Q: The target is an arsenate reductase from Acidobacteriota, with this sequence: MKAVLWMKSSCTTCRNAKAKLAELGIDVEVRDYFKKPLEAGELERMLPQDPTPMLGTKSPKYKELGLKDRRLSKAEAIVLMVMDNNLLKRPILVHPRGVIIGFDAGAYAKLVP

The starting binder is a nanobody, numbered sequentially along its chain: EVQVVESGGGLVQPGGSLRLSCAASGFTFSSANSLIAWYRQAPGNQHERVAIIFADGYAHYPDSVKGRFTISRDNAKNTGYLQMNSLKSEDTAVYYCARLILDRENLKIYDYWGQGTQVTVSS

This is the structural model for those sequences.
Amino acid sequence: MKAVLWMKSSCTTCRNAKAKLAELGIDVEVRDYFKKPLEAGELERMLPQDPTPMLGTKSPKYKELGLKDRRLSKAEAIVLMVMDNNLLKRPILVHPRGVIIGFDAGAYAKLVP
Amino acid sequence: EVQVVESGGGLVQPGGSLRLSCAASGFTFSSANSLIAWYRQAPGNQHERVAIIFADGYAHYPDSVKGRFTISRDNAKNTGYLQMNSLKSEDTAVYYCARLILDRENLKIYDYWGQGTQVTVSS
């Protein structure tokens, strides 16, 4: 099963993560959710019940809605992320051996058998 | 069929108050988890959100209305409210109620909007 890298192509951190994964020999399918917008069904499958780790804390919407000071339900997070895709943290690697949030070269290296 | 209907708009003097209502009906799935938001649109402008309330009652406002507007909800009546105090001429706009909800059975998001209610703040 091929790993999926959820990203935005213009995001420097995402491109660095893709390059590091290639260096490690980890083959990924790119899911650019700014070319094909997020759908509720895929978020329902990907997000944990507590969506907090998946929230993009640098997003203007994160500040506007005061998300630092409260928890969203999973259903609320899905609605908001579909309405504003920037609210989903990036990059996210969905690999058969685990889900890694953000660029974490050490965590990526541990996926190599 | 889902309907969202705003009421309570009208003509008011600067410094006055209005209370808008947002009644919703016709859902075939639970709407208790809906987000309720109020938007306004003046001629030539884009929609501006002026309040949003989450299912747990947490509310958020932009600086332009914070301290003057209060959003609330009565889930038993499937109704949202916007209390607008200390109204200014800049608050003149058509006000829309929007319901934003995930249908968990179909994994589809709906945004239902009313037709709008006019608020005019003028001497």
């Amino acid at each position: 099963m091929k790993a999926v890298l959820w990203m935005k192509s213009s995001c420097t951190t995402c491109r660095n993560a893709k390059a590091k994964l290639a260096e490690l020999g980890i083959d990924v399918e790119v899911r650019d959710y700014f070319k094909k917008p997020l759908e509720a069904g895929e978020l329902e499958r990907m997000l944990p019940q507590d969506p907090t780790p998946m929230l993009g804390t640098k997003s203007p919407k994160y500040k506007e809605l005061g998300l630092k000071d409260r928890r969203l339900s999973k259903a609320e997070a899905i609605v908001l992320m579909v309405m504003d895709n920037n609210l989903l943290k990036r990059p996210i690697l969905v690999h058969p051996r685990g889900v890694i949030i953000g660029f974490d070269a050490g965590a990526y290296a541990k996926l190599v058998p | 069929e889902v309907q969202v209907v705003e009421s309570g708009g009208g003509l008011v003097q600067p410094g006055g108050s209005l209370r808008l209502s947002c009644a919703a009906s016709g859902f075939t799935f639970s709407s208790a988890n809906s987000l309720i938001a109020w938007y306004r649109q003046a001629p030539g402008n884009q929609h501006e959100r002026v309040a949003i309330i989450f299912a747990d009652g947490y509310a958020h406002y932009p600086d332009s209305v914070k301290g003057r507007f209060t959003i609330s909800r009565d889930n038993a009546k499937n109704t949202g409210y916007l209390q607008m105090n200390s109204l200014k001429s800049e608050d003149t706009a058509v006000y829309y109620c929007a319901r934003l909800i995930l249908d968990r059975e179909n994994l589809k998001i709906y945004d239902y909007w009313g037709q709008g209610t006019q608020v005019t703040v003028s001497s």

A: All the structures and binding effects discussed here are predicted by computation, not measured in a laboratory.

Q: What happens with Leu102 to Thr, in the binder's CDR3?

A: It comes out behind the starting design in the prediction. Leucine rests against Ala75 and Ile78 on a target helix. The smaller, more polar threonine may cover that nonpolar patch poorly, but the variant has no reliable pose to confirm this. The starting design remains the parent.

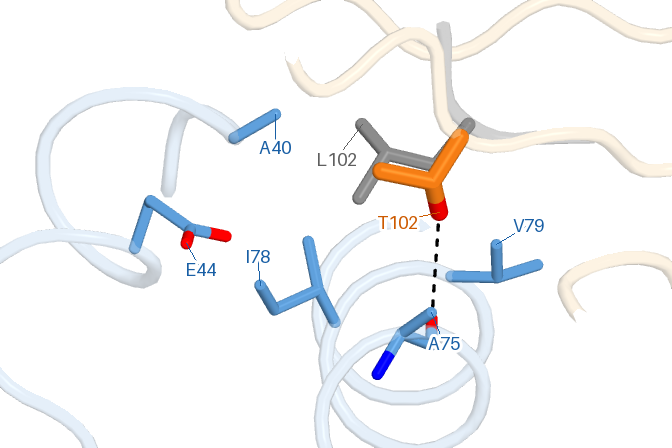
Leu102 to Thr, with the old side chain in gray, the new one in orange, and target residues Ala40, Glu44, Ala75, Ile78 and Val79 in blue. Only one of the repeated predictions is pictured each time, with dashes for its possible hydrogen bonds; the text follows the consensus of the predictions, so the two can differ.

Q: What about Phe54 to Gln, in CDR2?

A: This variant scores below the parent. The phenylalanine ring lies against the target's Arg70, Leu72, Glu76 and Leu80. Glutamine cannot be placed with confidence, so the loss of a broad aromatic surface is only a plausible explanation.

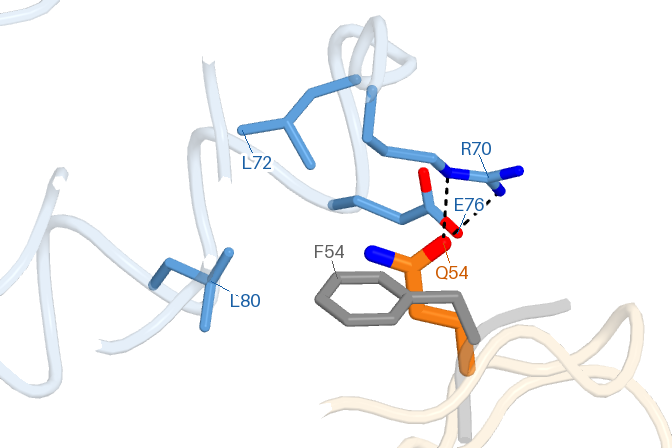
Phe54 to Gln, with target residues Arg70, Leu72, Glu76 and Leu80.

Q: And Ile109 to Glu, in CDR3?

A: It underperforms in silico. Isoleucine sits among the target's Ala40, Ile78, Val79 and Val82, all nonpolar. The variant's binding geometry is uncertain, but burying a negative charge there would probably be costly.

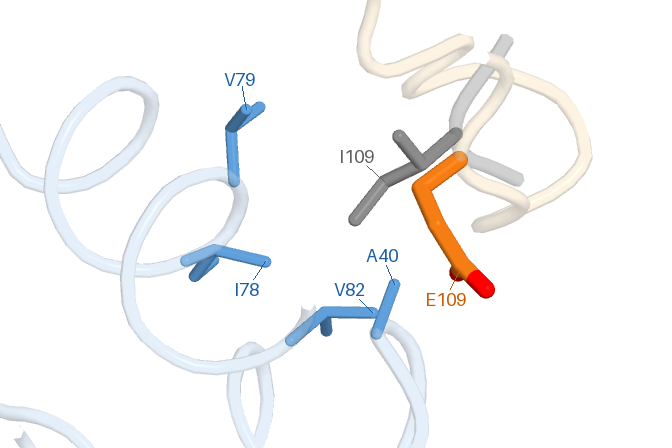
Ile109 to Glu, with target residues Ala40, Ile78, Val79 and Val82.

Q: How does Leu102 to Tyr fare?

A: It comes out ahead in the prediction. Tyrosine keeps leucine's contacts with the target's Ala75 and Ile78, extends to Ala40 and Glu44, and hydrogen-bonds to Glu44. The binder's Arg104 also settles against that glutamate. A ring with a polar tip seems to suit this nonpolar patch with its charged edge. This variant becomes the parent.

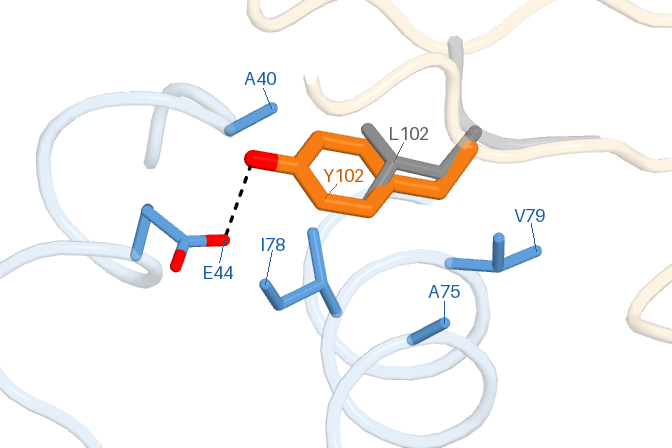
Leu102 to Tyr, with target residues Ala40, Glu44, Ala75, Ile78 and Val79.

Q: What does Ala55 to Tyr do in CDR2?

A: It scores about level with the parent. Either residue hydrogen-bonds to the target's Glu76 through its backbone, and the ring adds no contact. Next door, the binder's Phe54 loses touch with the target's Leu65. Alanine stays.

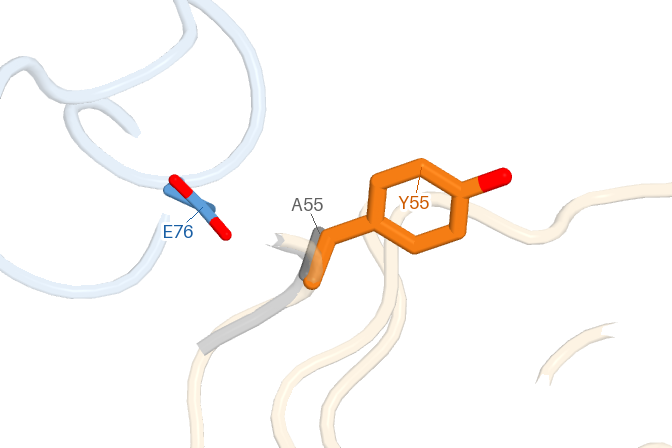
Ala55 to Tyr, with target residue Glu76.

Q: And Phe54 to Tyr?

A: This one outperforms the parent in silico. The ring still meets the target's Arg70, Leu72 and Glu76, trades Leu80 for Leu67, and adds a hydrogen bond to the backbone of Leu65. The binder's Arg49 now touches Leu65 too. The binder's His60 rests on the target's Gly66 instead of Glu64 and gains a hydrogen bond to the backbone of Lys63. The new hydroxyl probably anchors the ring where the target's helix gives way to a loop. Tyr54 joins Tyr102 in the parent.

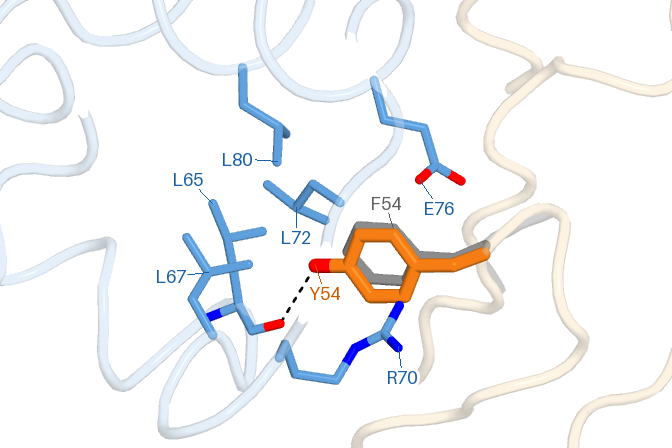
Phe54 to Tyr, with target residues Leu65, Leu67, Arg70, Leu72, Glu76 and Leu80.

Q: How about Ile109 to Tyr?

A: The prediction is roughly a tie. Tyrosine keeps the target's Val79 and Val82 but gives up Ala40 and Ile78. Elsewhere, the binder's Leu107 gains a backbone hydrogen bond with the target's Gly41, while some nonpolar contacts disappear and the binder's Asp56 nears the like-charged target Glu76. Gains and losses may cancel, and the parent is unchanged.

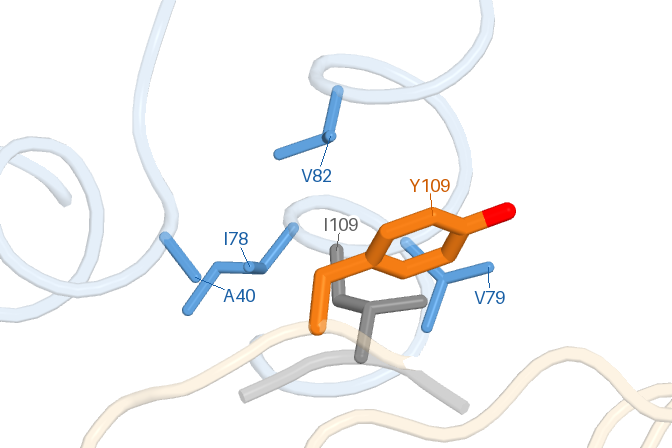
Ile109 to Tyr, with target residues Ala40, Ile78, Val79 and Val82.

Q: What comes of Leu100 to Gly, in CDR3?

A: It scores about the same as the parent. Leucine leans on the target's Val79 and Met83, whereas glycine only grazes Val79, which suggests those contacts contribute little. The mutation is not carried forward.

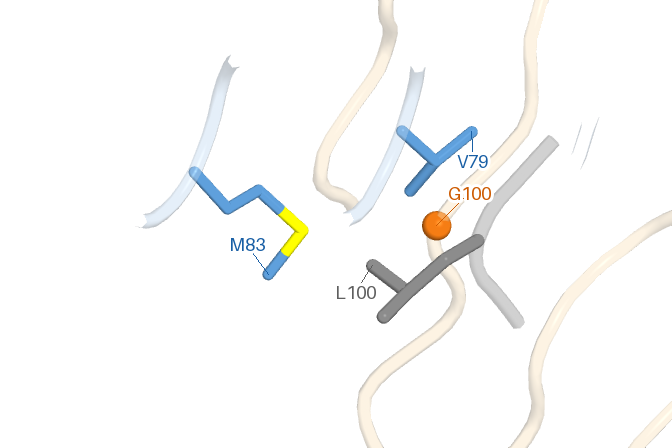
Leu100 to Gly, with target residues Val79 and Met83.

Q: And Arg104 to Tyr, in the same loop?

A: The variant comes out behind in the prediction. Arginine lies along the target's Glu44 and forms a salt bridge with it. Tyrosine touches the target's Ala75 instead, apparently a poor exchange for the charge pair.

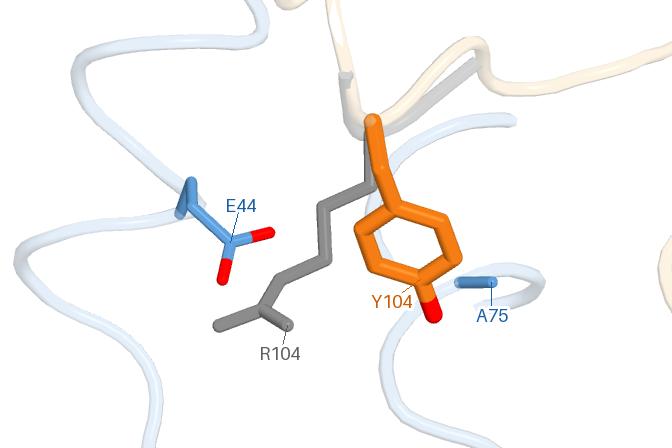
Arg104 to Tyr, with target residues Glu44 and Ala75.

Q: What about Leu107 to Lys, also in CDR3?

A: It scores far below the parent. Leucine covers Gly41 and Glu44 on a target helix. Lysine retains only Gly41 and forms no salt bridge with Glu44, despite the opposite charge. Lost nonpolar coverage may contribute, though the contacts do not fully explain so large a drop.

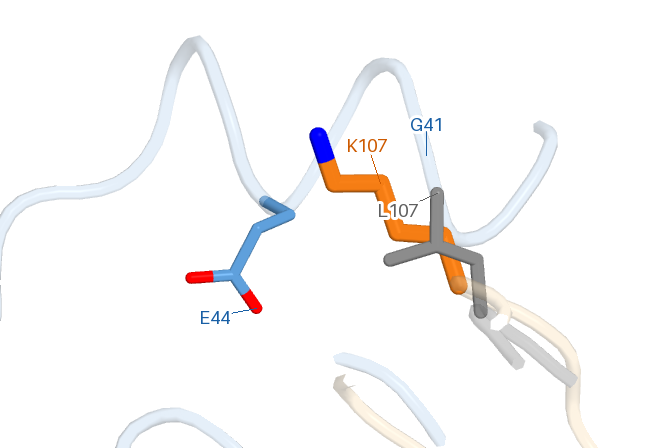
Leu107 to Lys, with target residues Gly41 and Glu44.

Q: How does Tyr54 to Arg compare?

A: It underperforms the parent in silico. Arginine keeps the hydrogen bond to the target's Leu65 backbone, adds another to the Arg71 backbone, and forms a salt bridge with Glu76. However, the ring's close packing is gone, a positive charge now sits near the target's Arg70, and the binder's Arg49 and His60 lose contact with Leu65. The new polar bonds seem unable to repay those costs.

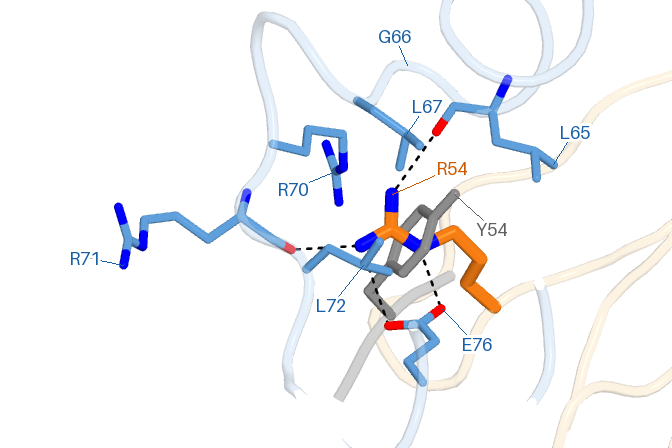
Tyr54 to Arg, with target residues Leu65, Leu67, Arg70, Arg71, Leu72 and Glu76.

Q: What happens with Tyr58 to Glu, in CDR2?

A: The prediction puts it behind the parent. Tyrosine lies against the target's Arg70, and glutamate replaces that contact with a salt bridge. The binder's Asp56 already pairs with Arg70, so another acid may offer less than the ring does.

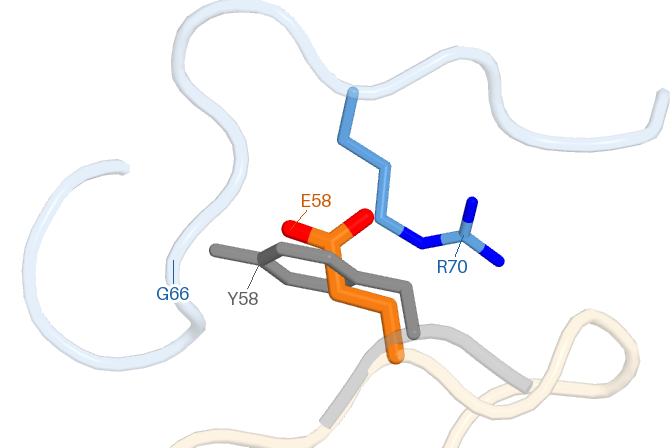
Tyr58 to Glu, with target residues Gly66 and Arg70.

Q: And Ile109 to Val?

A: Valine scores above the parent. It holds on to the target's Ile78, Val79 and Val82 but no longer reaches Ala40, and the binder's Leu100 loses the target's Met83. These losses do not explain the gain, though the shorter branched side chain may fit more comfortably. The parent now carries Tyr54, Tyr102 and Val109.

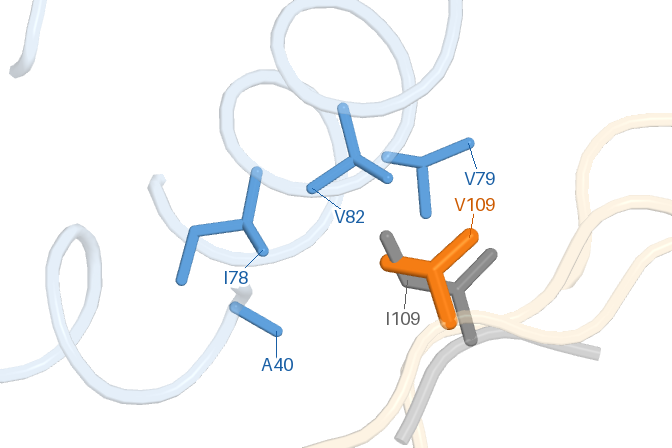
Ile109 to Val, with target residues Ala40, Ile78, Val79 and Val82.

Q: What does Leu107 to Gly do?

A: In silico, it underperforms. Where leucine fits against the target's Gly41 and Glu44, glycine merely brushes Ala40 and Gly41. As with lysine, losing leucine's coverage of this helix is a likely cause.

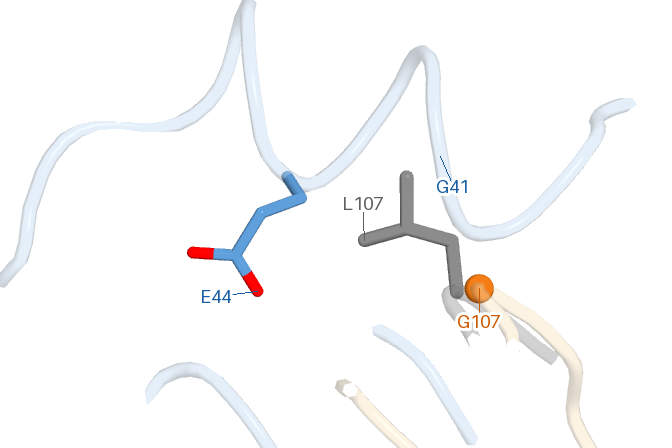
Leu107 to Gly, with target residues Gly41 and Glu44.

Q: How about Ala55 to Gly?

A: It comes out about even in the prediction, so alanine stays. The hydrogen bond to the target's Glu76 survives, as it does with tyrosine. That bond uses the binder's backbone, which probably explains why the side chain matters so little.

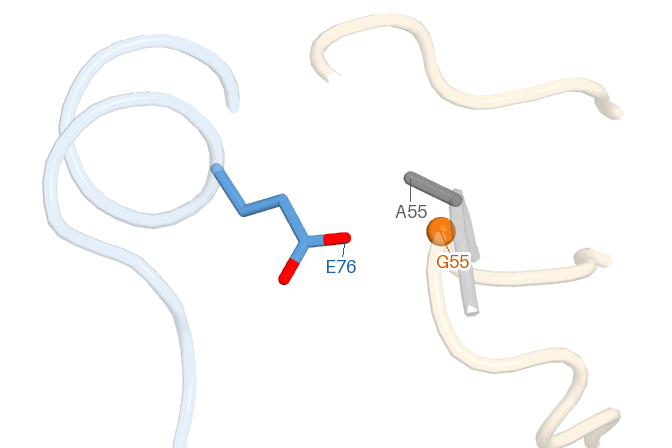
Ala55 to Gly, with target residue Glu76.

Q: And Arg104 to Lys?

A: This variant scores on a par with the parent. Lysine preserves both the close contact and the salt bridge with the target's Glu44, suggesting that either positive side chain serves. The binder's Tyr58 also gains a hydrogen bond to the target's Gly66 backbone, without evident benefit. Arginine is retained.

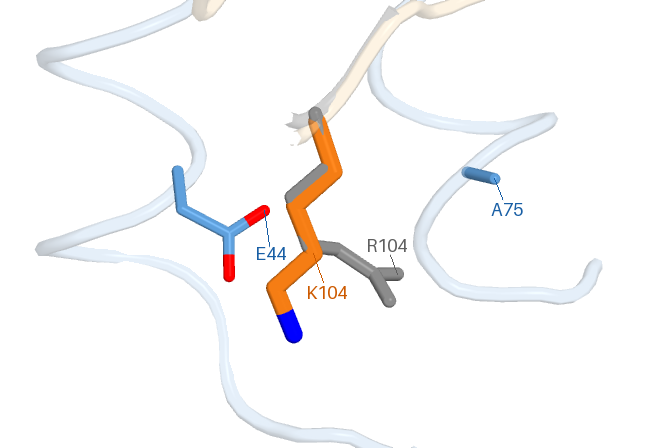
Arg104 to Lys, with target residues Glu44 and Ala75.

Q: What about Arg104 to Leu?

A: It comes out far behind in the prediction. The salt bridge to the target's Glu44 disappears, and leucine finds no lasting contact in its place. Together with the tyrosine and lysine variants, this points to a need for a long, positively charged side chain.

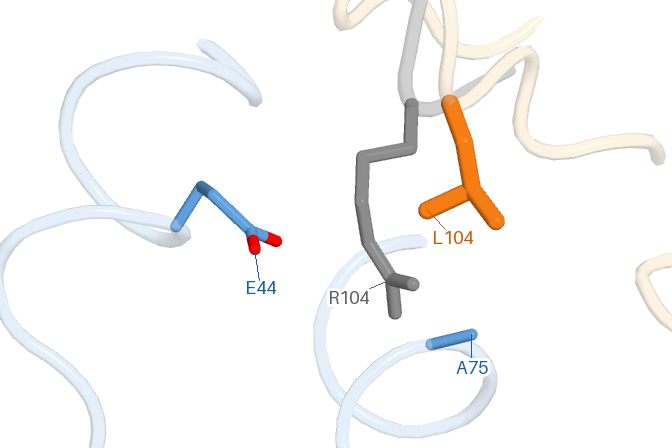
Arg104 to Leu, with target residues Glu44 and Ala75.

Q: How does Leu100 to Val fare?

A: It scores below the parent. Valine keeps leucine's contact with the target's Val79 and adds Met83, but the binder's framework Arg49 loses its salt bridge to the target's Glu64. Since glycine is tolerated here in an earlier parent, the cost may come from that indirect change rather than from smaller size.

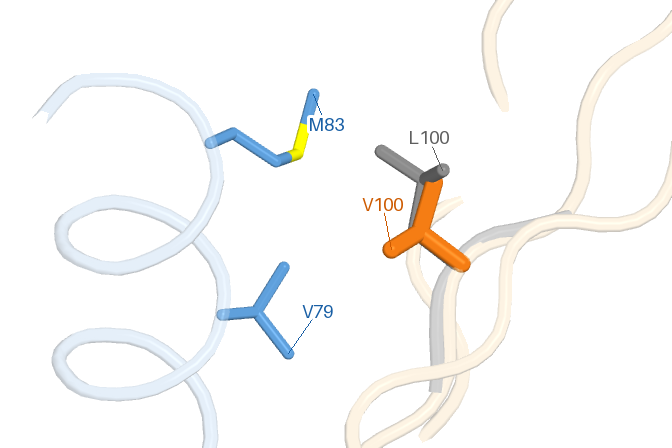
Leu100 to Val, with target residues Val79 and Met83.

Q: Which design is best overall?

A: The one combining Phe54 to Tyr, Leu102 to Tyr and Ile109 to Val. It far outperforms the starting design in silico, and its interface is predicted with confidence.

Its sequence is: EVQVVESGGGLVQPGGSLRLSCAASGFTFSSANSLIAWYRQAPGNQHERVAIIYADGYAHYPDSVKGRFTISRDNAKNTGYLQMNSLKSEDTAVYYCARLIYDRENLKVYDYWGQGTQVTVSS

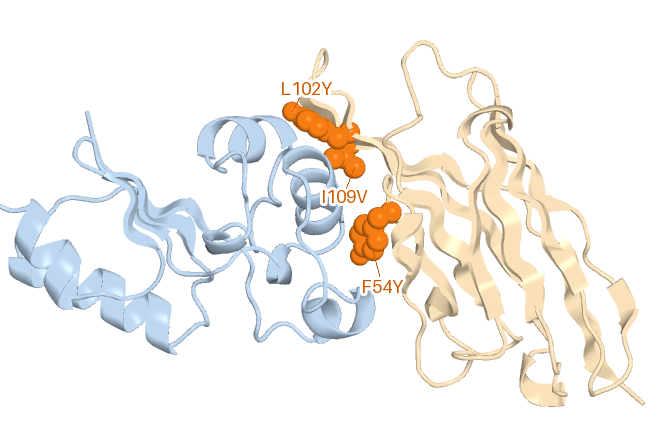
The whole final complex, with the target in pale blue, the binder in pale orange, and the side chains that differ from the start as orange spheres.

Q: What does this target want from a binder?

A: In CDR3, the predictions favor tyrosine at 102, spanning the target's Ala40, Ala75 and Ile78 while hydrogen-bonding to Glu44. They favor arginine or lysine at 104 to pair with that glutamate, leucine at 107 to cover the target's Gly41 and Glu44, and a compact valine at 109 against its Ile78, Val79 and Val82.

In CDR2, they favor rings around the target's Arg70: tyrosine at 58, and tyrosine at 54, which also bonds to the target's Leu65 backbone. The binder's Leu35, Arg49, Asp56 and His60 supply further modelled contacts, though no variant tests them. Position 55 accepts both small and large side chains, and 100 tolerates glycine but fares worse with valine.

The predictions argue against glutamate at 109, threonine at 102, lysine or glycine at 107, and an uncharged residue at 104. They also argue against trading the ring at 54 or 58 for a charged side chain, even when that creates a salt bridge.